Designing a minibinder against TssJ

The target is the type VI secretion system lipoprotein TssJ from the Tenebrionibacter/Tenebrionicola group.

Target sequence: MLAGCGLGQTVTDAAVSATQTIFYKQIKTLRLDFWGREALNMDRRESSSPSQPVMVRVLQLRDRRGLDDAVYQQLVDGGEALLGDALLASRAVVVKPGTAASLSMPMEAQAEYVAVVALFRDPDTQKDNWRLVLTREDLDPDKARVIEVGERGLVLVAQKK

Starting binder sequence: DEELLTVEVFNIRGVLLVHAESTNPDPDEPPAWATVGVRPGETQTIPLRLRDYDVEVTYDRGRVTVTTSLESVSFTGDSRPITLLARRRQ

Folding the sequences together gives this model.
């Protein structure tokens, strides 16, 4: 007599779990390419601001609320600790003017978001594009996504059609 | 048990962000790296591989000193990579 009602719950949960597992396993490696502009990480408060390297943090998150609520200086001061249990993995990449830098890291199974945070000297806090948040739908299982790094902000480059 | 570390320093509005990373990471393990913020007059520990290294950074008015159990390197304030030896505590 093993045709009890408890098996229905298990089958439903297994079906949902299998679907979610298959979807997430399509992105097993997080790949990002950073293109540093010649005019990079400049400070408008300086009359003759040189281009300088910029540190870019790549954060795999289960939940984006802590990042969305943070102001720029809090992320500089508090670093990754600000994100607490939402942070599943992180990597820092240094991007230099006029160069490209590549990132490859394992994609965390529980990551719902990938945040890209560039620590600019003078970020554009009106556009707030010193940070980008990508979903799994924004990622490509076969190619790196390209992120352009400029004077005070980031741009996710559209994929080829 | 010795690793060669690369250390880079970024000055962002009076806070030094110090990034340290092992130069020979095992491809099958997570990279040994960390960053820490250091304010003038502070000393901070860089927790590589979650606490396996004693790497200290002191910042004093443009002079940065990075110290491991094996080496100590000082430099004046420009963002350039340096390398030094570190020993895991275990």
């Amino acid at each position: 007599m093993l045709a009890g009602c408890g098996l229905g719950q298990t089958v439903t949960d297994a079906a949902v779990s299998a679907t979610q597992t298959i979807f997430y396993k399509q992105i097993k490696t997080l790949r990002l390419d950073f293109w540093g502009r010649e005019a990079l990480n400049m400070d408008r408060r300086e009359s003759s601001s040189p281009s300088q390297p910029v540190m870019v943090r790549v954060l795999q998150l289960r939940d984006r609320r802590g990042l969305d609520d943070a102001v720029y200086q809090q992320l500089v001061d508090g670093g990754e600790a600000l994100l607490g249990d939402a942070l599943l993995a992180s990597r820092a990449v240094v991007v230099k003017p006029g160069t490209a830098a590549s990132l490859s890291m394992p994609m965390e199974a529980q990551a719902e978001y990938v945040a890209v945070v560039a620590l600019f000297r003078d970020p554009d806090t009106q556009k707030d594009n010193w940070r980008l948040v990508l979903t799994r739908e924004d990622l490509d299982p076969d190619k790196a996504r390209v992120i352009e790094v400029g004077e005070r902000g980031l741009v996710l480059v559209a994929q080829k059609k | 048990d010795e690793e060669l570390l690369t250390v880079e320093v970024f000055n962002i509005r009076g806070v030094l962000l110090v990034h340290a990373e092992s130069t020979n990471p095992d491809p099958d393990e997570p990279p040994a790296w960390a960053t820490v913020g250091v304010r003038p007059g502070e000393t901070q520990t860089i927790p590589l591989r979650l606490r396996d290294y004693d790497v200290e950074v002191t910042y004093d008015r443009g002079r940065v000193t990075v110290t491991t159990s094996l080496e100590s390197v000082s430099f004046t304030g420009d963002s350039r990579p340096i390398t030094l030896l570190a020993r895991r505590r275990q």

All structures and binding outcomes here are computed predictions, not laboratory measurements.

Step 1. Problem: With the starting design as the baseline, what does I12R do in the binder's first strand? Solution: Computed binding goes down, and the mutation is dropped. Binder Ile12 rests on target Val76 and Leu119, whereas the arginine variant cannot be placed reliably. A long, charged side chain probably suits this hydrophobic patch poorly.

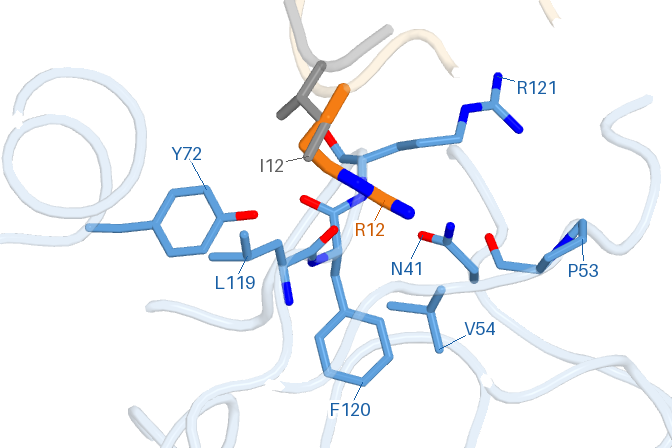
I12R, overlaid on the earlier pose, with the old side chain gray, the new one orange and target residues, including Tyr72, Leu119 and Arg121, blue. Only one of the repeated predictions is pictured each time, with dashes for its possible hydrogen bonds; some don't hold up in repeat predictions, and the text doesn't count them.

Step 2. Problem: How does D1E/L17I/S79F/P81E compare with the baseline? Solution: It scores above the baseline and replaces it. In binder strand 2, Ile17 keeps leucine's contact with target Leu119 and adds Met55. In strand 8, previously idle positions engage: Phe79 lies against target Pro53, and Glu81 forms a salt bridge with target Lys96. Binder residue 1 remains unengaged. Added packing and charge pairing plausibly help, but no single mutation can be credited.

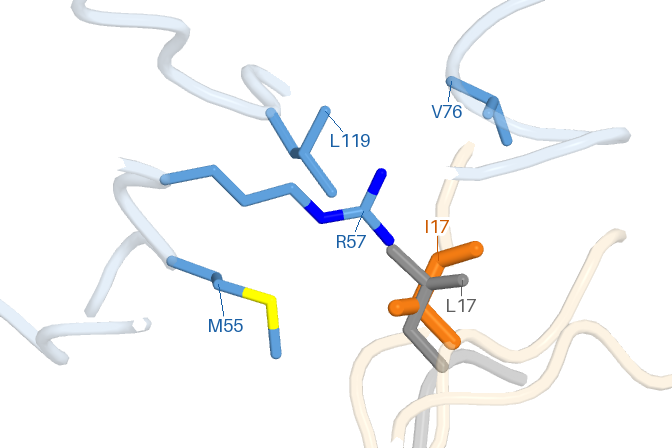
L17I with target Met55, Arg57, Val76 and Leu119.

Step 3. Problem: What follows when T35S removes a methyl group from binder strand 3? Solution: The modelled interface improves greatly, and Ser35 is kept. Thr35 only grazes target Arg57 and Ser35 has no lasting contact, so local contacts do not explain the gain. The binder may settle differently: its Trp33 now reaches target Met55 and Arg57, and its Pro30 meets target Arg91, although salt bridges to target Arg91 and Asp77 disappear.

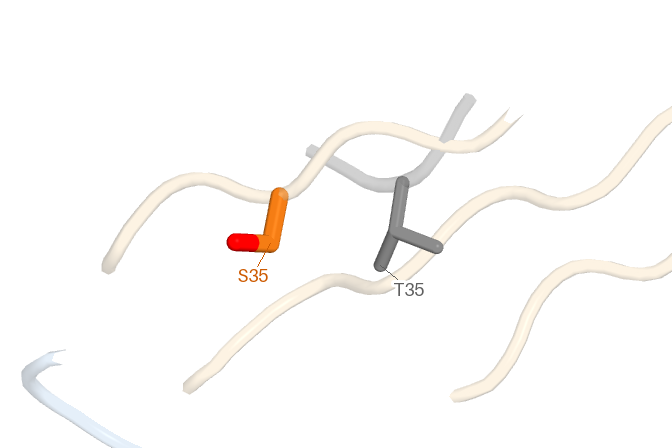
T35S, with the old binder overlaid on the new pose and no target residue near enough to draw.

Step 4. Problem: Does V15T, in binder strand 2, alter the prediction? Solution: Computed binding is about the same, so the baseline keeps valine. Threonine, similar in shape, preserves the contact with target Val76 and adds a hydrogen bond to Asp77. That bond may only repay the cost of taking the hydroxyl out of water.

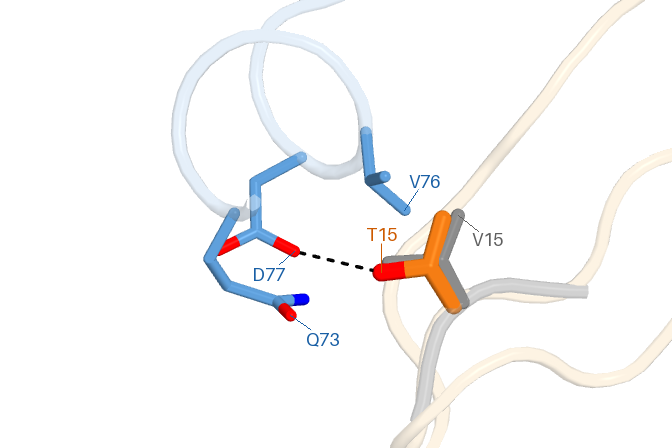
V15T with target Gln73, Val76 and Asp77.

Step 5. Problem: What is the effect of P30E in a binder loop? Solution: The variant is expected to be a weaker binder and is set aside. Pro30 leans on target Arg91, while Glu30 finds no steady partner here despite its complementary charge. Losing that packing with nothing in return may account for the decline.

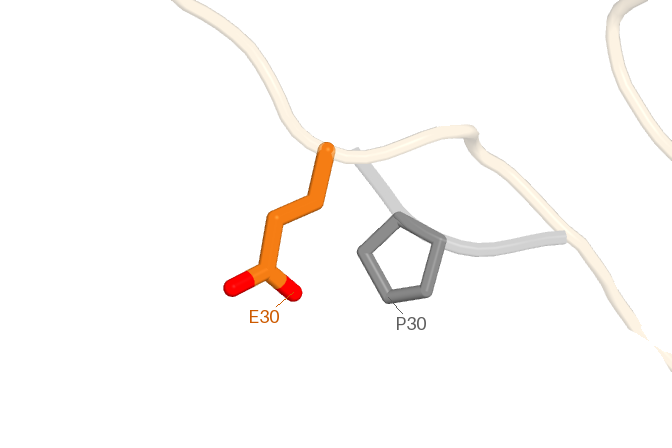
P30E, with the old binder overlaid on the new pose and no target residue within drawing range.

Step 6. Problem: How does the design respond to T65E in binder strand 6? Solution: Computed binding goes down sharply, and Thr65 stays. Neither side chain holds a target contact, so any explanation is indirect. Binder Trp33 shifts from target Met55 and Arg57 to Arg91, and binder Pro30 loses its hold on that arginine. This undoes the packing gained in step 3, which new contacts with target Tyr72 and Arg121 apparently cannot offset.

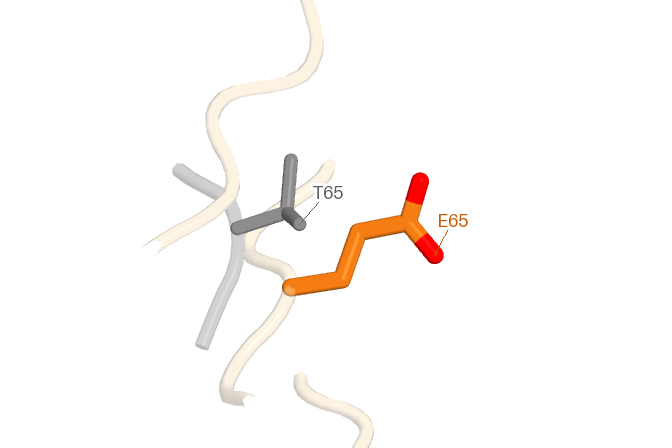
T65E, with no target residue close enough to show.

Step 7. Problem: What happens with E8F/H19F, in binder strands 1 and 2? Solution: The modelled interface improves, giving a new baseline. Where Glu8 touches target Val94, Phe8 also covers Pro53 and Lys96. Binder Phe19 retains histidine's contacts with target Met55 and Val94 and extends to Ala92 and Val93. Nonpolar rings seem well matched to this largely hydrophobic strand surface, though their separate contributions are unknown.

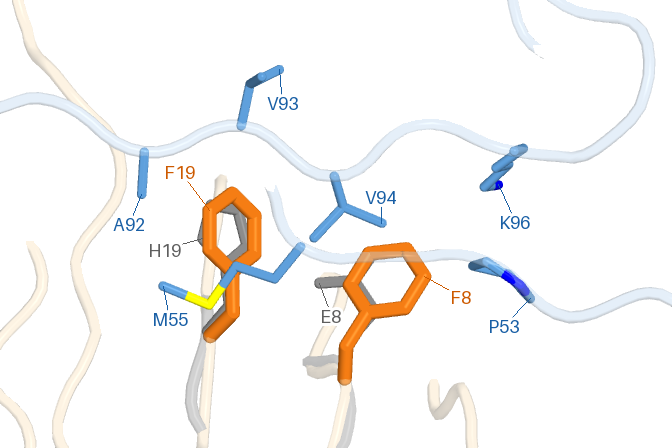
E8F/H19F with target Pro53, Met55, Ala92, Val93, Val94 and Lys96.

Step 8. Problem: Where does F8I/P30E/W33Y/F79L stand against the baseline? Solution: It scores far below and is discarded. Binder Ile8 holds target Val94 but loses Pro53 and Lys96, and binder Tyr33 lacks tryptophan's contact with target Glu80. Leu79 still meets target Gln52 and Pro53, and Glu30 now forms a salt bridge with target Arg91. Shrinking several aromatic side chains together may cost more than the bridge returns.

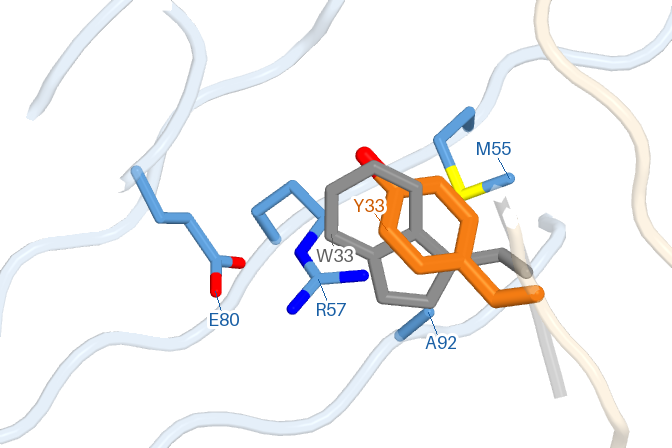
W33Y with target Met55, Arg57, Glu80 and Ala92.

Step 9. Problem: What does I17L/W33H do? Solution: It scores about level with the baseline, which is retained. Binder Leu17 touches target Leu119 as well as Met55, now isoleucine's only partner. Binder His33 gives up target Met55 and Arg57, but keeps Ala92, reaches Arg91 and hydrogen-bonds to Glu80. The exchanges may cancel, or both positions may simply tolerate these side chains.

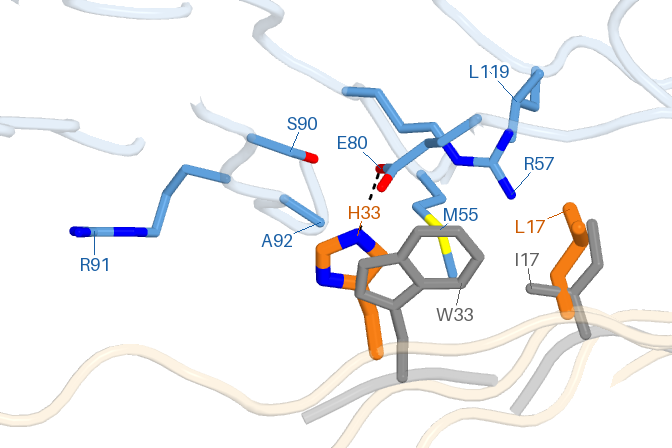
I17L/W33H with target residues including Met55, Arg57, Glu80, Arg91 and Leu119.

Step 10. Problem: How does F10M/R13W/P31I/E81P fare? Solution: The modelled interface deteriorates badly, and the baseline stands. Binder Phe10 sits on target Val54, Met55 and Val94, whereas Met10 only brushes other residues. Pro81 cannot keep the salt bridge to target Lys96, although binder Glu21 picks one up. In the binder's loops, Trp13 keeps arginine's partners and Ile31 gains packing. Loss of the central ring is a plausible cause, but is not isolated.

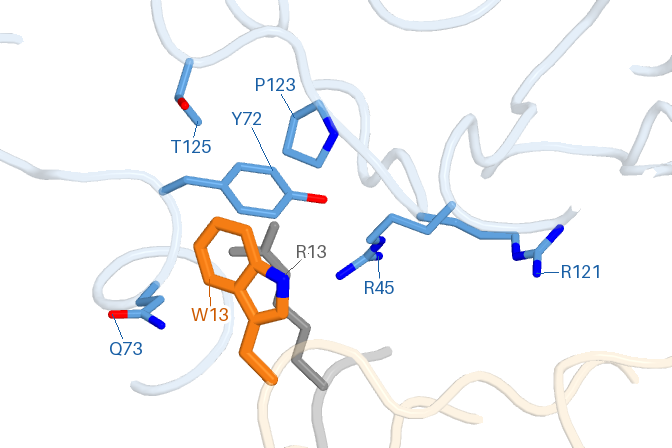
R13W with target residues including Arg45, Tyr72, Gln73 and Pro123.

Step 11. Problem: What is predicted for F10T/I12Q/R13N/E81R? Solution: A much weaker binder is expected, and none of the mutations is kept. No reliable bound arrangement emerges, so only the old contacts offer clues. Polar residues replace binder Phe10 and Ile12, which cover hydrophobic target residues such as Met55 and Val76, and a positive charge replaces the partner of target Lys96. Both packing and charge pairing probably suffer.

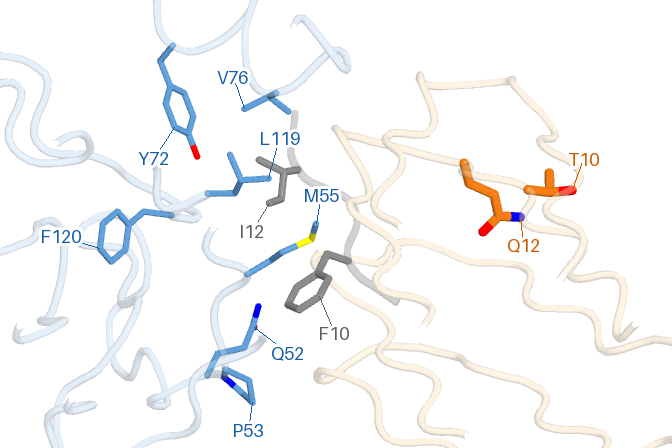
F10T/I12Q, overlaid on the earlier pose, with target residues including Met55, Val76 and Leu119.

Step 12. Problem: What comes of R13N/F19V/S35V/F79V? Solution: Computed binding goes down steeply, leaving the baseline in place. Binder Val19 no longer reaches target Ala92 or Val93, and Val79 trades target Pro53 for Arg121. Asn13 hydrogen-bonds to target Gln73 but loses arginine's packing on Tyr72 and Pro123, while binder Val35 merely skims target Val76. Valine may be too short to stand in for the rings.

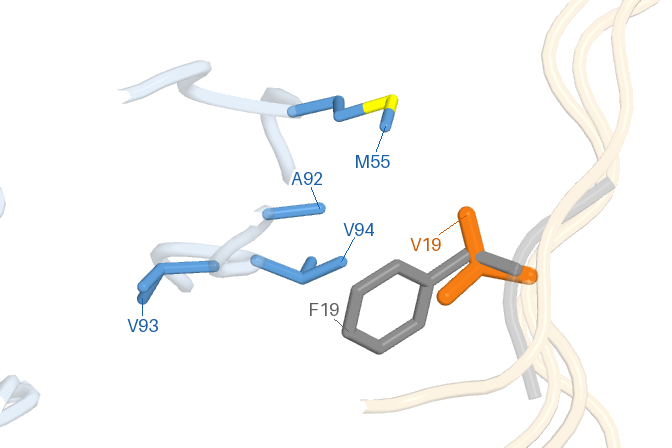
F19V with target Met55, Ala92, Val93 and Val94.

Step 13. Problem: How does F8D/F19H/S35D/F79S affect the design? Solution: The variant scores far below the baseline and is dropped. Binder Asp8 keeps only target Val94, His19 keeps only target Met55, and Ser79 scarcely reaches target Gln52. Asp35 gains a salt bridge with target Arg57 and contact with Met55, but this apparently cannot replace so much nonpolar coverage.

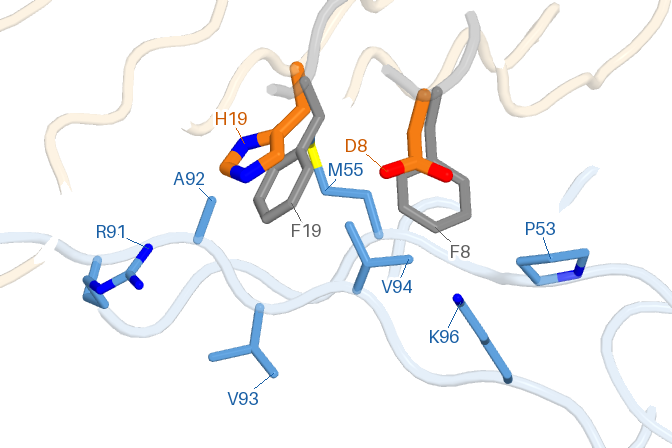
F8D/F19H with target residues including Pro53, Met55, Val94 and Lys96.

Step 14. Problem: What is the outcome of E3I/V15T/P30E/W33I? Solution: Computed binding goes up, and this becomes the baseline. Binder Thr15 hydrogen-bonds to target Asp77, Glu30 forms a salt bridge with target Arg91, and Ile12 gains a backbone hydrogen bond to target Gln73. Ile33 makes only glancing contact where tryptophan packs broadly, and Ile3, like Glu3, has no steady partner. Alone on an earlier baseline, V15T is neutral and P30E unfavorable, so context seems to matter. The bridge is no guarantee, since it also forms in step 8.

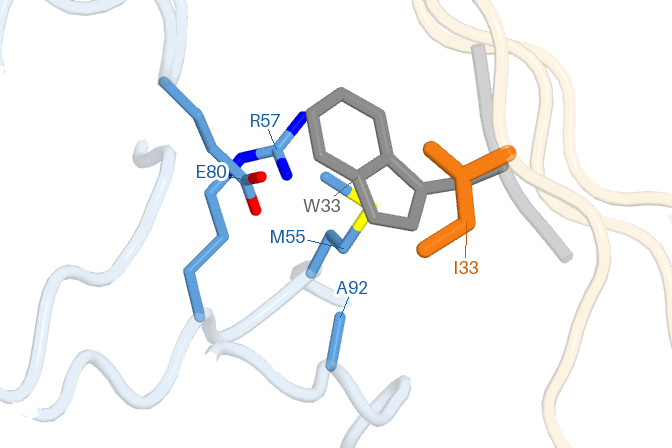
W33I with target Met55, Arg57, Glu80 and Ala92.

Step 15. Problem: What does I12T/I33D change? Solution: The modelled interface deteriorates, so neither mutation is carried forward. Binder Thr12 only grazes target Val76 and Leu119 and lacks the backbone hydrogen bond to Gln73. Binder Asp33 pairs with target Arg57 but also lies near the negative Glu80. Looser packing and charge repulsion could each contribute.

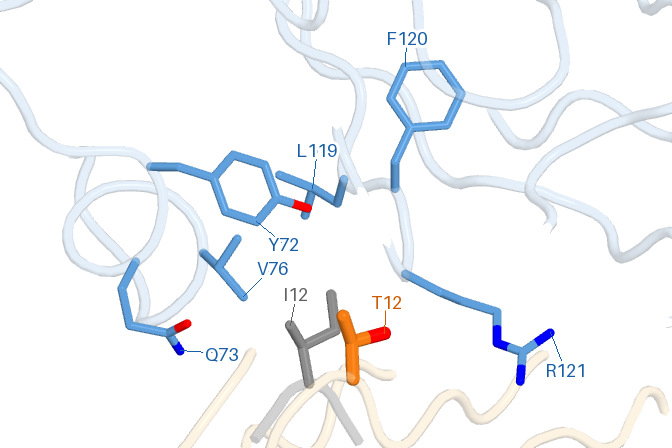
I12T with target residues including Tyr72, Gln73, Val76 and Leu119.

Step 16. Problem: How does I17R/F19H/I33W/F79P compare? Solution: It is expected to be a far weaker binder and is rejected. Binder Arg17 hydrogen-bonds to the target backbone at Leu75 and Val76, but leaves Met55 and approaches the like-charged Arg57. His19 loses target Val93, and Pro79 loses target Pro53. Trp33 regains target Arg57 and Glu80, yet repulsion and lost packing probably dominate.

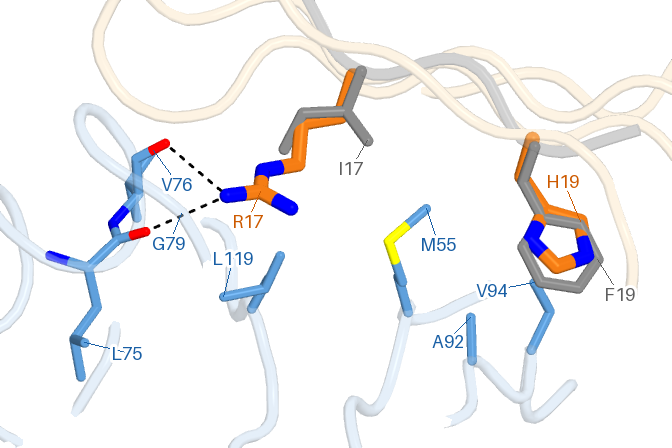
I17R/F19H with target residues including Met55, Leu75, Val76 and Val94.

Step 17. Problem: What results from F10Y/I12V/I17V/F19S? Solution: Computed binding goes down markedly, and the baseline is unchanged. Binder Tyr10 exchanges phenylalanine's hydrophobic contacts for hydrogen bonds to the target backbone at Met55 and Leu119 and packing on Arg121. Ser19 hardly meets target Met55 and Val94. Val12 loses target Leu119 as Val17 gains it, and binder Glu21 replaces Glu81 opposite target Lys96. The new polar contacts seem a poor substitute for covering the hydrophobic center.

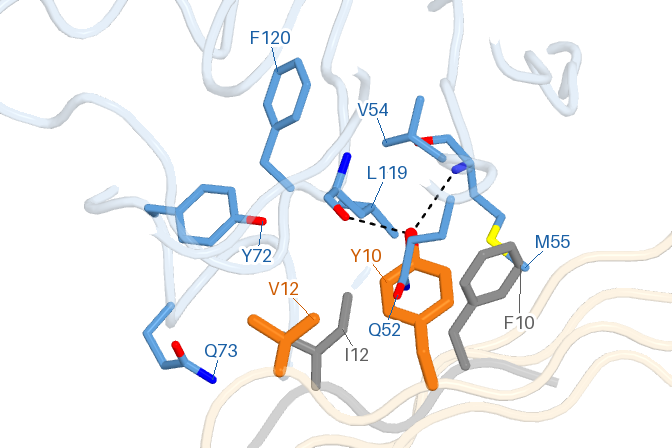
F10Y/I12V with target residues including Val54, Met55, Tyr72 and Leu119.

The best design is the one from step 14, which is expected to be a far stronger binder than the start. It carries D1E/E3I/E8F/V15T/L17I/H19F/P30E/W33I/T35S/S79F/P81E, and its interface is modelled with confidence.

Final binder sequence: EEILLTVFVFNIRGTLIVFAESTNPDPDEEPAIASVGVRPGETQTIPLRLRDYDVEVTYDRGRVTVTTSLESVSFTGDFREITLLARRRQ

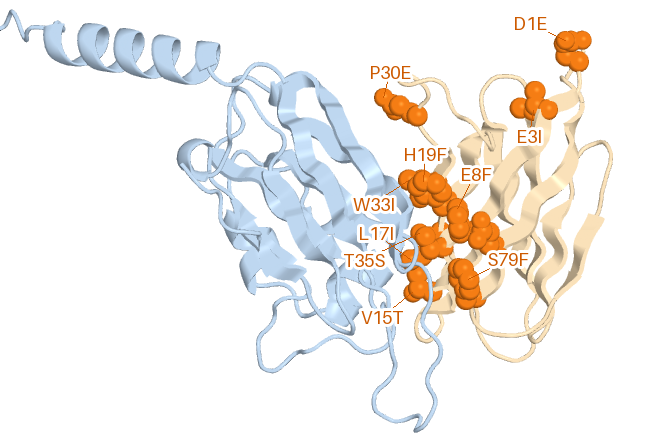
The final complex, with the target pale blue, the binder pale orange and side chains that differ from the start as orange spheres.

Against TssJ, the predictions favor broad nonpolar coverage of the target surface around Pro53, Met55 and Val94, supplied by phenylalanines at binder positions 8, 10, 19 and 79. Beside them, they favor binder Ile12 on target Val76 and Leu119, and an aliphatic residue such as isoleucine at binder position 17 against target Met55. Most of these preferences are inferred from combined mutations.

Around that center, the favored design pairs binder Glu81 with target Lys96, Glu30 with target Arg91 and Thr15 with target Asp77, although the latter two mutations bring no predicted gain alone. Serine is preferred to threonine at binder position 35, while position 33 accepts different side chains depending on context.

The predictions argue against shrinking the phenylalanines or making them polar, placing arginine at binder position 12 or 17, and trading hydrophobic packing for extra hydrogen bonds or salt bridges. They also disfavor glutamate at binder position 65, a reminder that a residue with no steady target contact can still change the modelled fit.